Mutational analysis of a minibinder against a UPF0235 protein

The target is UPF0235 protein UW94_C0013G0018 from the Parcubacteria group, or possibly one domain of it: MKIIVHVKPRSSQAKVEQISDEEYKVWVRAVPEKGRANEEMQQLLADYFQIKRSAVRLVIGKTAREKLVEIIGK

The starting design is a minibinder of 91 residues: MSEEQKREVDDLMSRMRSSRARRKSGKISAAQAYAEQLEILEELAEFVDRVGSEPGGADDPDYLEKRPAIVMLLREGAKLVDDMEEIEANQ

Predicted complex (target, then binder):
């Protein structure tokens, strides 16, 4: 399953919200540098979908706020 | 968007069209086209992120105006990945 994730870095909250069938918003506390926001996003999505972090793959948008993410096994 | 930024988008879109045409004509393999098109989409995502002038992210009006186009391009990227996986599964 492939989803579009809008990441908001430097947030006071860490949470996931489904916007539509294939679109999610993820707030991370991490700064948007050196993959830290990406790592937190992957962990939050793994928790949200109740899967391993390794099952959350970043496909497009390594350094961008809009990302294409694959959820493996969904 | 500046004229230079418009040229950058035009160049990326031209590269996308060229990659798709070369796949259709058989000049590159499906795997080569997939890799090219993902790289172009990554460059486009980075470009749109740079056009947003505020460090706070999605609040920039220019960014919000462009977001539907970014989402559309990411949906095209998802279709590209699905198509490639389907081709490999059918081999």

The site spans several target strands and the loop from G61 to R65. The target's hydrophobic I4, I60 and L68 lie among charged residues, including K2, E22, E23 and E66. The binder meets this surface with its second and third helices and the loop between them. All structures and outcomes described here are computed predictions, untested by experiment. Each candidate is made from the best design so far, called the template, and compared with it.

The first candidate, E42L/R75L/D82V, is predicted to be a strongly affinity-reducing change. In the template, binder E42 on helix 2 hydrogen bonds to the backbone of target G61 and K62, while R75 and D82 on helix 3 form salt bridges with target E22 and K2. Hydrophobic replacements can make none of these bonds, which may explain why no reliable complex emerges.

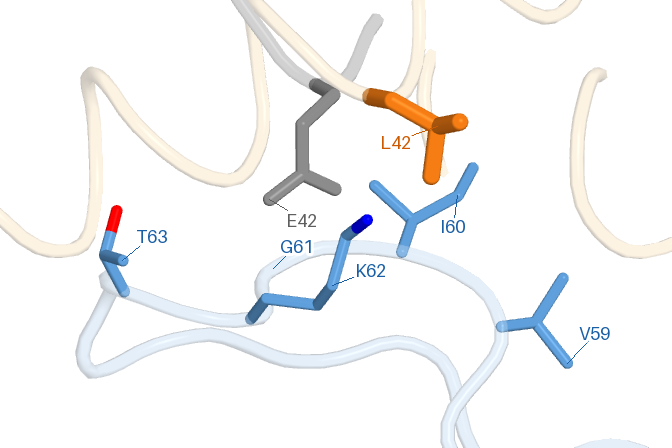
E42L laid onto the template's pose near target I60, G61 and K62, with the old side chain gray, the new one orange and target residues blue. The close-ups each come from a single predicted structure, whose polar contacts are dashed; a bond that most other predictions lack is treated as absent in the text.

With E54D/A58L/V71L, the modelled binder grips the target worse. Binder E54 has no stable partner, its loop neighbour A58 grazes target K8 and R65, and V71 on helix 3 only brushes target I4 and E23. Such sparse contacts do not explain the loss.

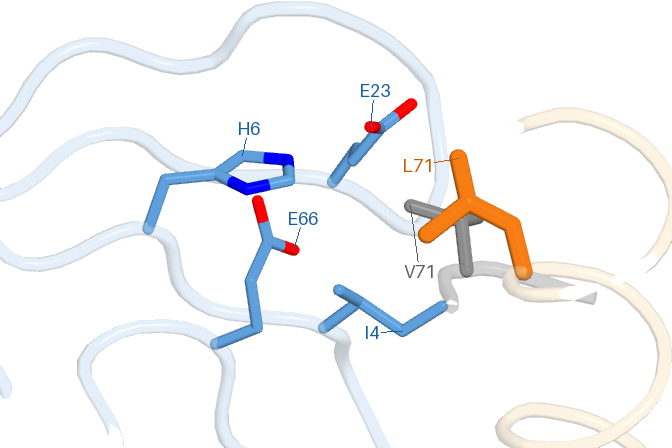
V71L beside target I4, H6, E23 and E66.

It seems from the prediction that R67K/R75K binds less strongly than the template. Both arginines lie on binder helix 3, R67 pairing with target E23 and E66, and R75 with target E22. Lysine keeps the charge but is shorter and offers fewer hydrogen bonds, which could matter where one residue bridges two carboxylates.

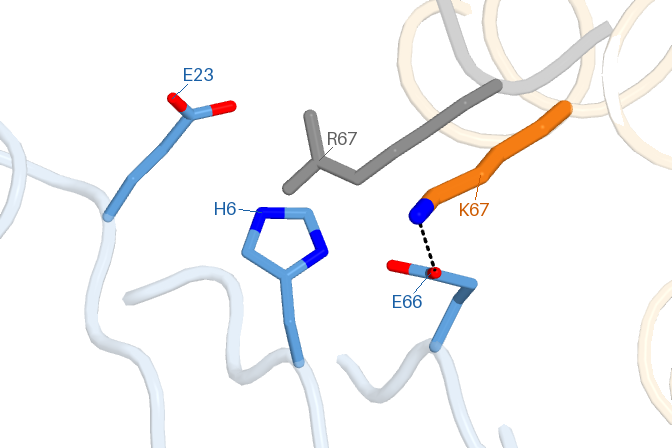
R67K beside target H6, E23 and E66.

For D59P/V81S, the computed result is a loss of binding relative to the template. The binder's loop residue D59 forms a salt bridge with target K8, and V81 on helix 3 rests against target K2. Proline removes the charge and constrains the loop, while serine offers less packing surface. Either could be responsible.

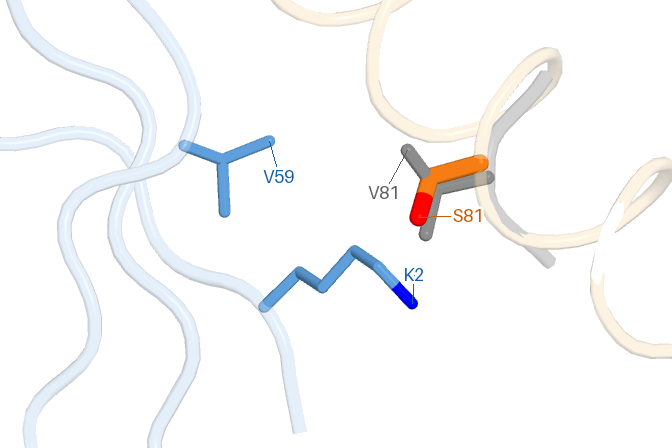
V81S beside target K2 and V59.

L74N/A78M, on helix 3, is predicted to be a strongly affinity-enhancing change, and it becomes the template. Where binder A78 touches only target K2 and L68, methionine also reaches I3, I4 and E22. Binder N74 keeps leucine's contact with target I4 but trades packing on I60, E66 and K67 for a hydrogen bond to the E66 backbone. On helix 2, L44 and V48 gain contact with target I60, and E42 loses its bonds to the target loop. Methionine's reach is a plausible cause of the gain, although neither mutation is tested alone.

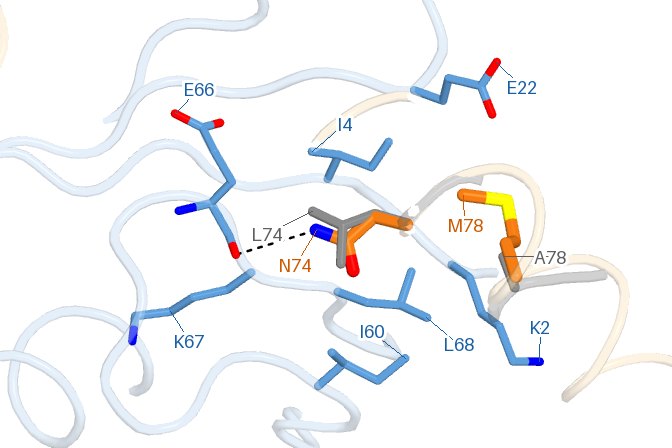
L74N/A78M among target K2, I4, E22, I60, E66 and L68.

With D49W/Y63D/M78N, the binder is expected to grip the target far worse. In the new template, D49 on helix 2 hydrogen bonds to target K62 and T63, and Y63 on helix 3 lies against target R65 and bonds to E66. The mutations probably disrupt those bonds, bring a negative charge near target E66 and give up methionine's broad packing.

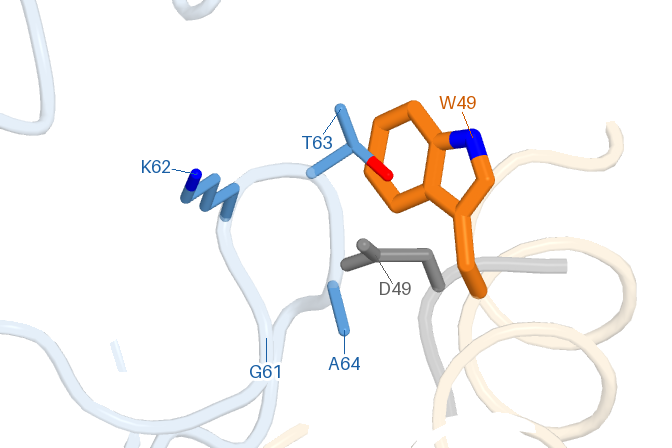
D49W laid onto the template's pose beside target G61 to A64.

N74F/M78Y appears in the model to bind much less strongly than the template. Phenylalanine cannot reproduce the hydrogen bond from binder N74 to target E66, and rigid rings may fit poorly around target I4, where flexible methionine can adapt. The complex is too uncertain to confirm this.

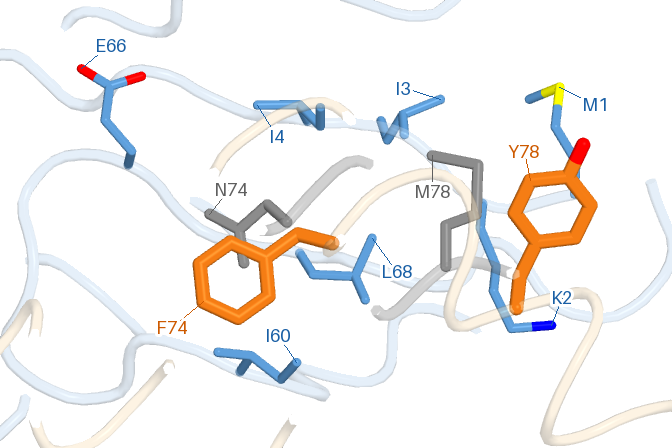
N74F/M78Y laid onto the template's pose near target K2, I4, I60, E66 and L68.

Predicted binding for D49W/M78Q shows a large loss. Binder Y63 is intact this time, so its replacement is not needed for such a drop. Tryptophan may disturb the bonds to target K62 and T63, while glutamine, though similar to methionine in length, may be too polar for target I4 and L68.

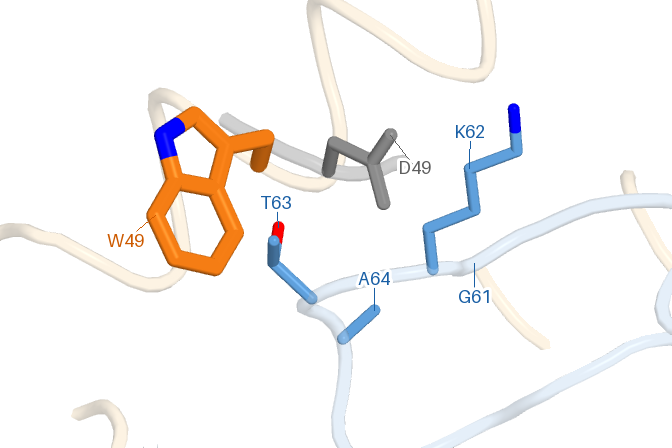
D49W superimposed on the template's pose near target G61, K62 and T63.

G52A/V71S/R75Q is computed to reduce affinity sharply. In the template, loop residue G52 makes a backbone hydrogen bond with target R65, V71 sits against target E66, and R75 pairs with target E22 and E23. Reduced loop freedom, poorer packing and the missing charge could all contribute.

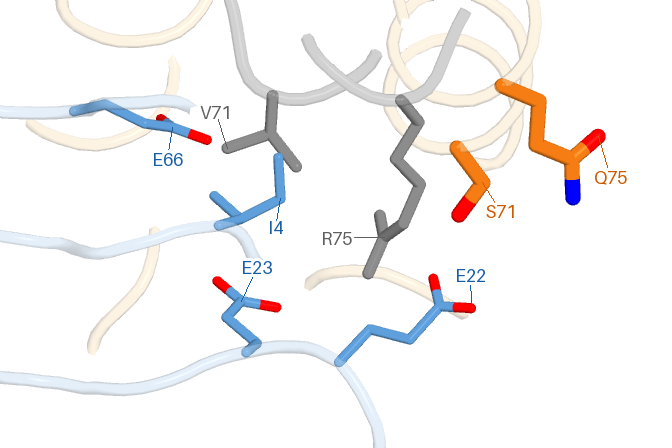
V71S and R75Q beside target I4, E22, E23 and E66.

With E54L/N74L/R75K, the modelled binder grips the target far better, and this candidate becomes the template, retaining M78. Binder L54 packs against target R65 in place of a backbone hydrogen bond. The restored L74 again covers target I4, I60, E66 and K67, suggesting that asparagine's hydrogen bond is dispensable. Binder K75 keeps target I4 and E23 but loses the bridge to E22. Lysine is thus acceptable here, which hints that R67K was the costlier part of the earlier lysine pair, though the backgrounds differ. The gain belongs to the three mutations jointly.

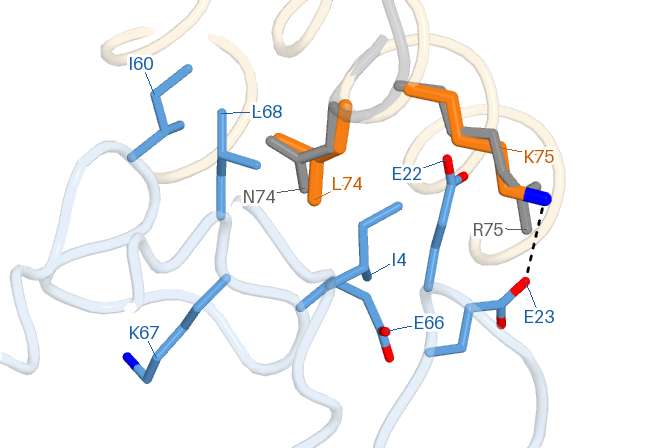
N74L and R75K among target I4, E22, E23, I60, E66 and K67.

The prediction suggests that L44F/R67Q binds less strongly than the template. On helix 2, F44 contacts target I60 as leucine does. Binder Q67 hydrogen bonds to target H6 and E66 but forfeits the salt bridges to E23 and E66, and binder V71 loses its contact. Neutral bonds may be a poor substitute for charge at this acidic patch.

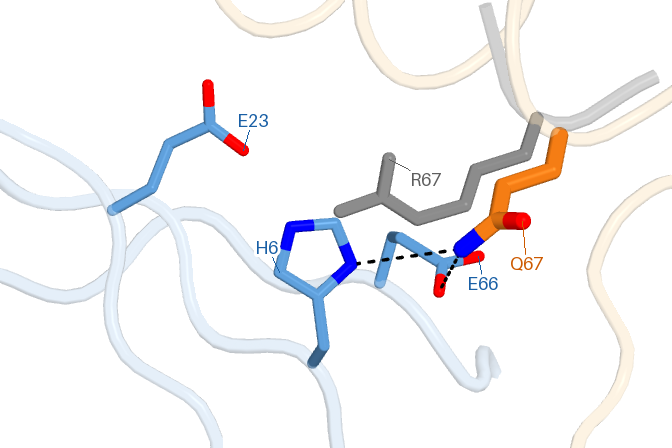
R67Q beside target H6, E23 and E66.

For L74Y/V81I/D82Y, modelled binding falls below that of the template. Binder Y74 adds contact with target L68 and a bond to the E66 backbone, and I81 stays against target K2. However, Y82 loses the salt bridge to that lysine, binder L41 and V48 leave target I60, and D49 stops packing against target G61. The larger ring at 74 may gain local contacts at the expense of helix 2.

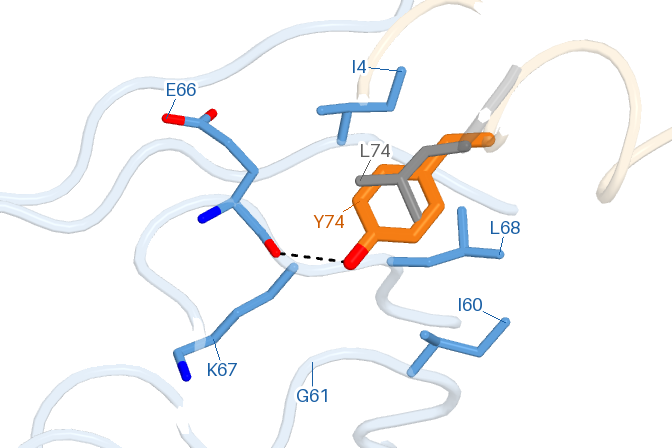
L74Y among target I4, I60, E66, K67 and L68.

D59Y/K75F is expected to be a strongly affinity-reducing change. Binder D59 now only skims target R65, whereas K75 lies on target I4 and pairs with E23. Losing that salt bridge is the more evident explanation, but there is no dependable structure to check it against.

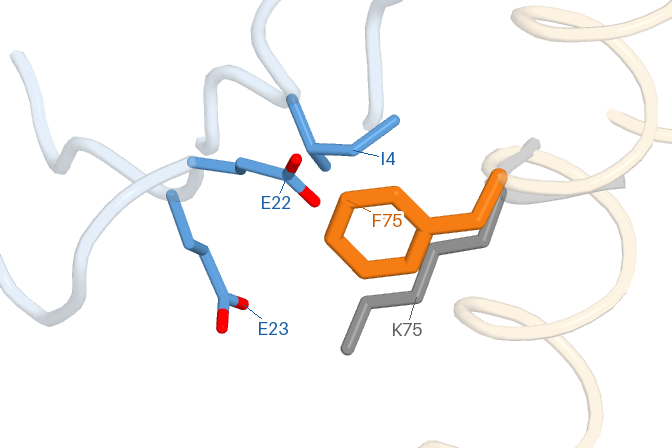
K75F beside target I4, E22 and E23.

With G52L/P55Y/V71M, the predicted grip is far worse. Binder L52 loses glycine's backbone bond to target R65, and loop position 55 has no lasting contact before or after. Binder M71 meets target I4, H6 and E23 instead of E66, while binder R67 and L74 shed some packing. The loop may need a backbone shape that glycine adopts most easily.

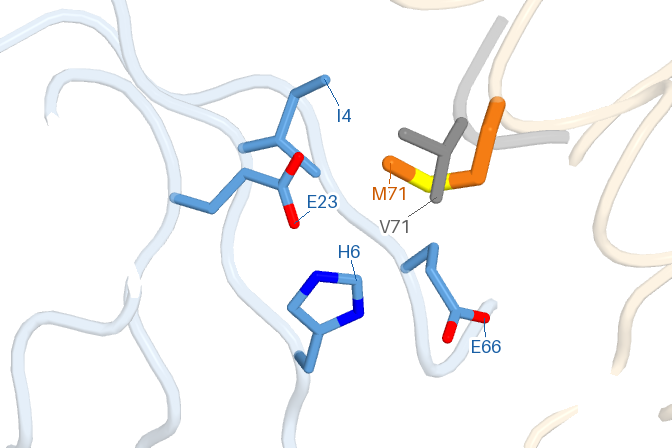
V71M beside target I4, H6, E23 and E66.

D49H/G52I/Y63K seems, as modelled, to bind much less strongly than the template. All three original binder residues hydrogen bond to the target stretch from K62 to E66. Replacing them together probably dismantles this network, and lysine may also be repelled by target R65.

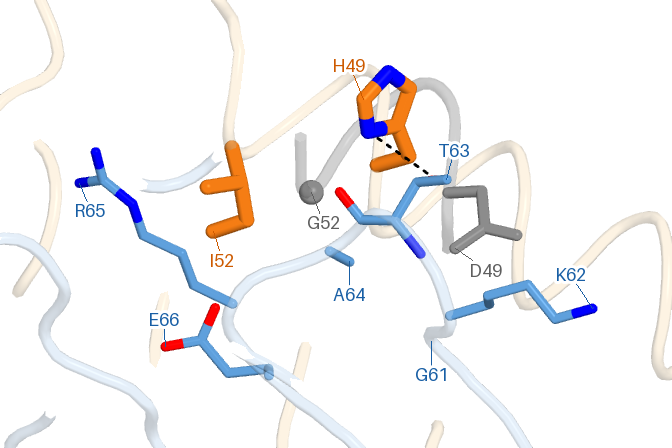
D49H and G52I along target G61 to E66.

For R67H/K75R/E85K, all on helix 3, the computed result is a loss of binding. Binder R75 regains target E22, but H67 loses both salt bridges and scarcely reaches target E66. Binder K85 pairs with target E70, yet gives up bridges to K2 and R57 and puts a like charge beside K2. The losses appear to outweigh the new pairings.

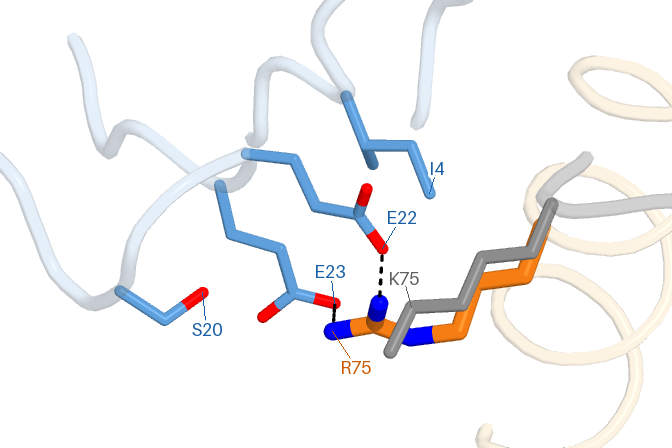
K75R beside target I4, S20, E22 and E23.

The best design overall carries E54L/R75K/A78M relative to the start and is predicted to bind far better, with a confidently modelled interface: MSEEQKREVDDLMSRMRSSRARRKSGKISAAQAYAEQLEILEELAEFVDRVGSLPGGADDPDYLEKRPAIVMLLKEGMKLVDDMEEIEANQ

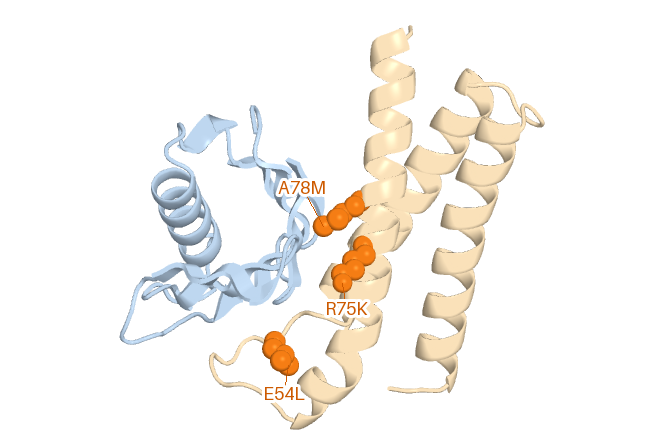
The final complex, with the target pale blue, the binder pale orange and side chains that differ from the start as orange spheres.

The predictions favor a hydrophobic centre built from aliphatic side chains. Binder L41, L44, A45 and V48 gather around target I60, L74 spans target I4 and I60, and flexible M78 covers target K2 to I4 and L68. Complementary charges surround this centre, with binder R67 and K75 facing the acidic patch of target E23 and E66, and binder D82 and E85 facing target K2. Along target K62 to E66, the preferred binder has hydrogen bonding from D49, G52 and Y63, with L54 against target R65.

The less favored candidates put aromatic rings at binder positions 74 or 78, make 78 polar, replace R67, remove or reverse the charges at 75, 82 or 85, or enlarge D49 or G52. Because every candidate combines mutations, these preferences at individual positions remain inferences.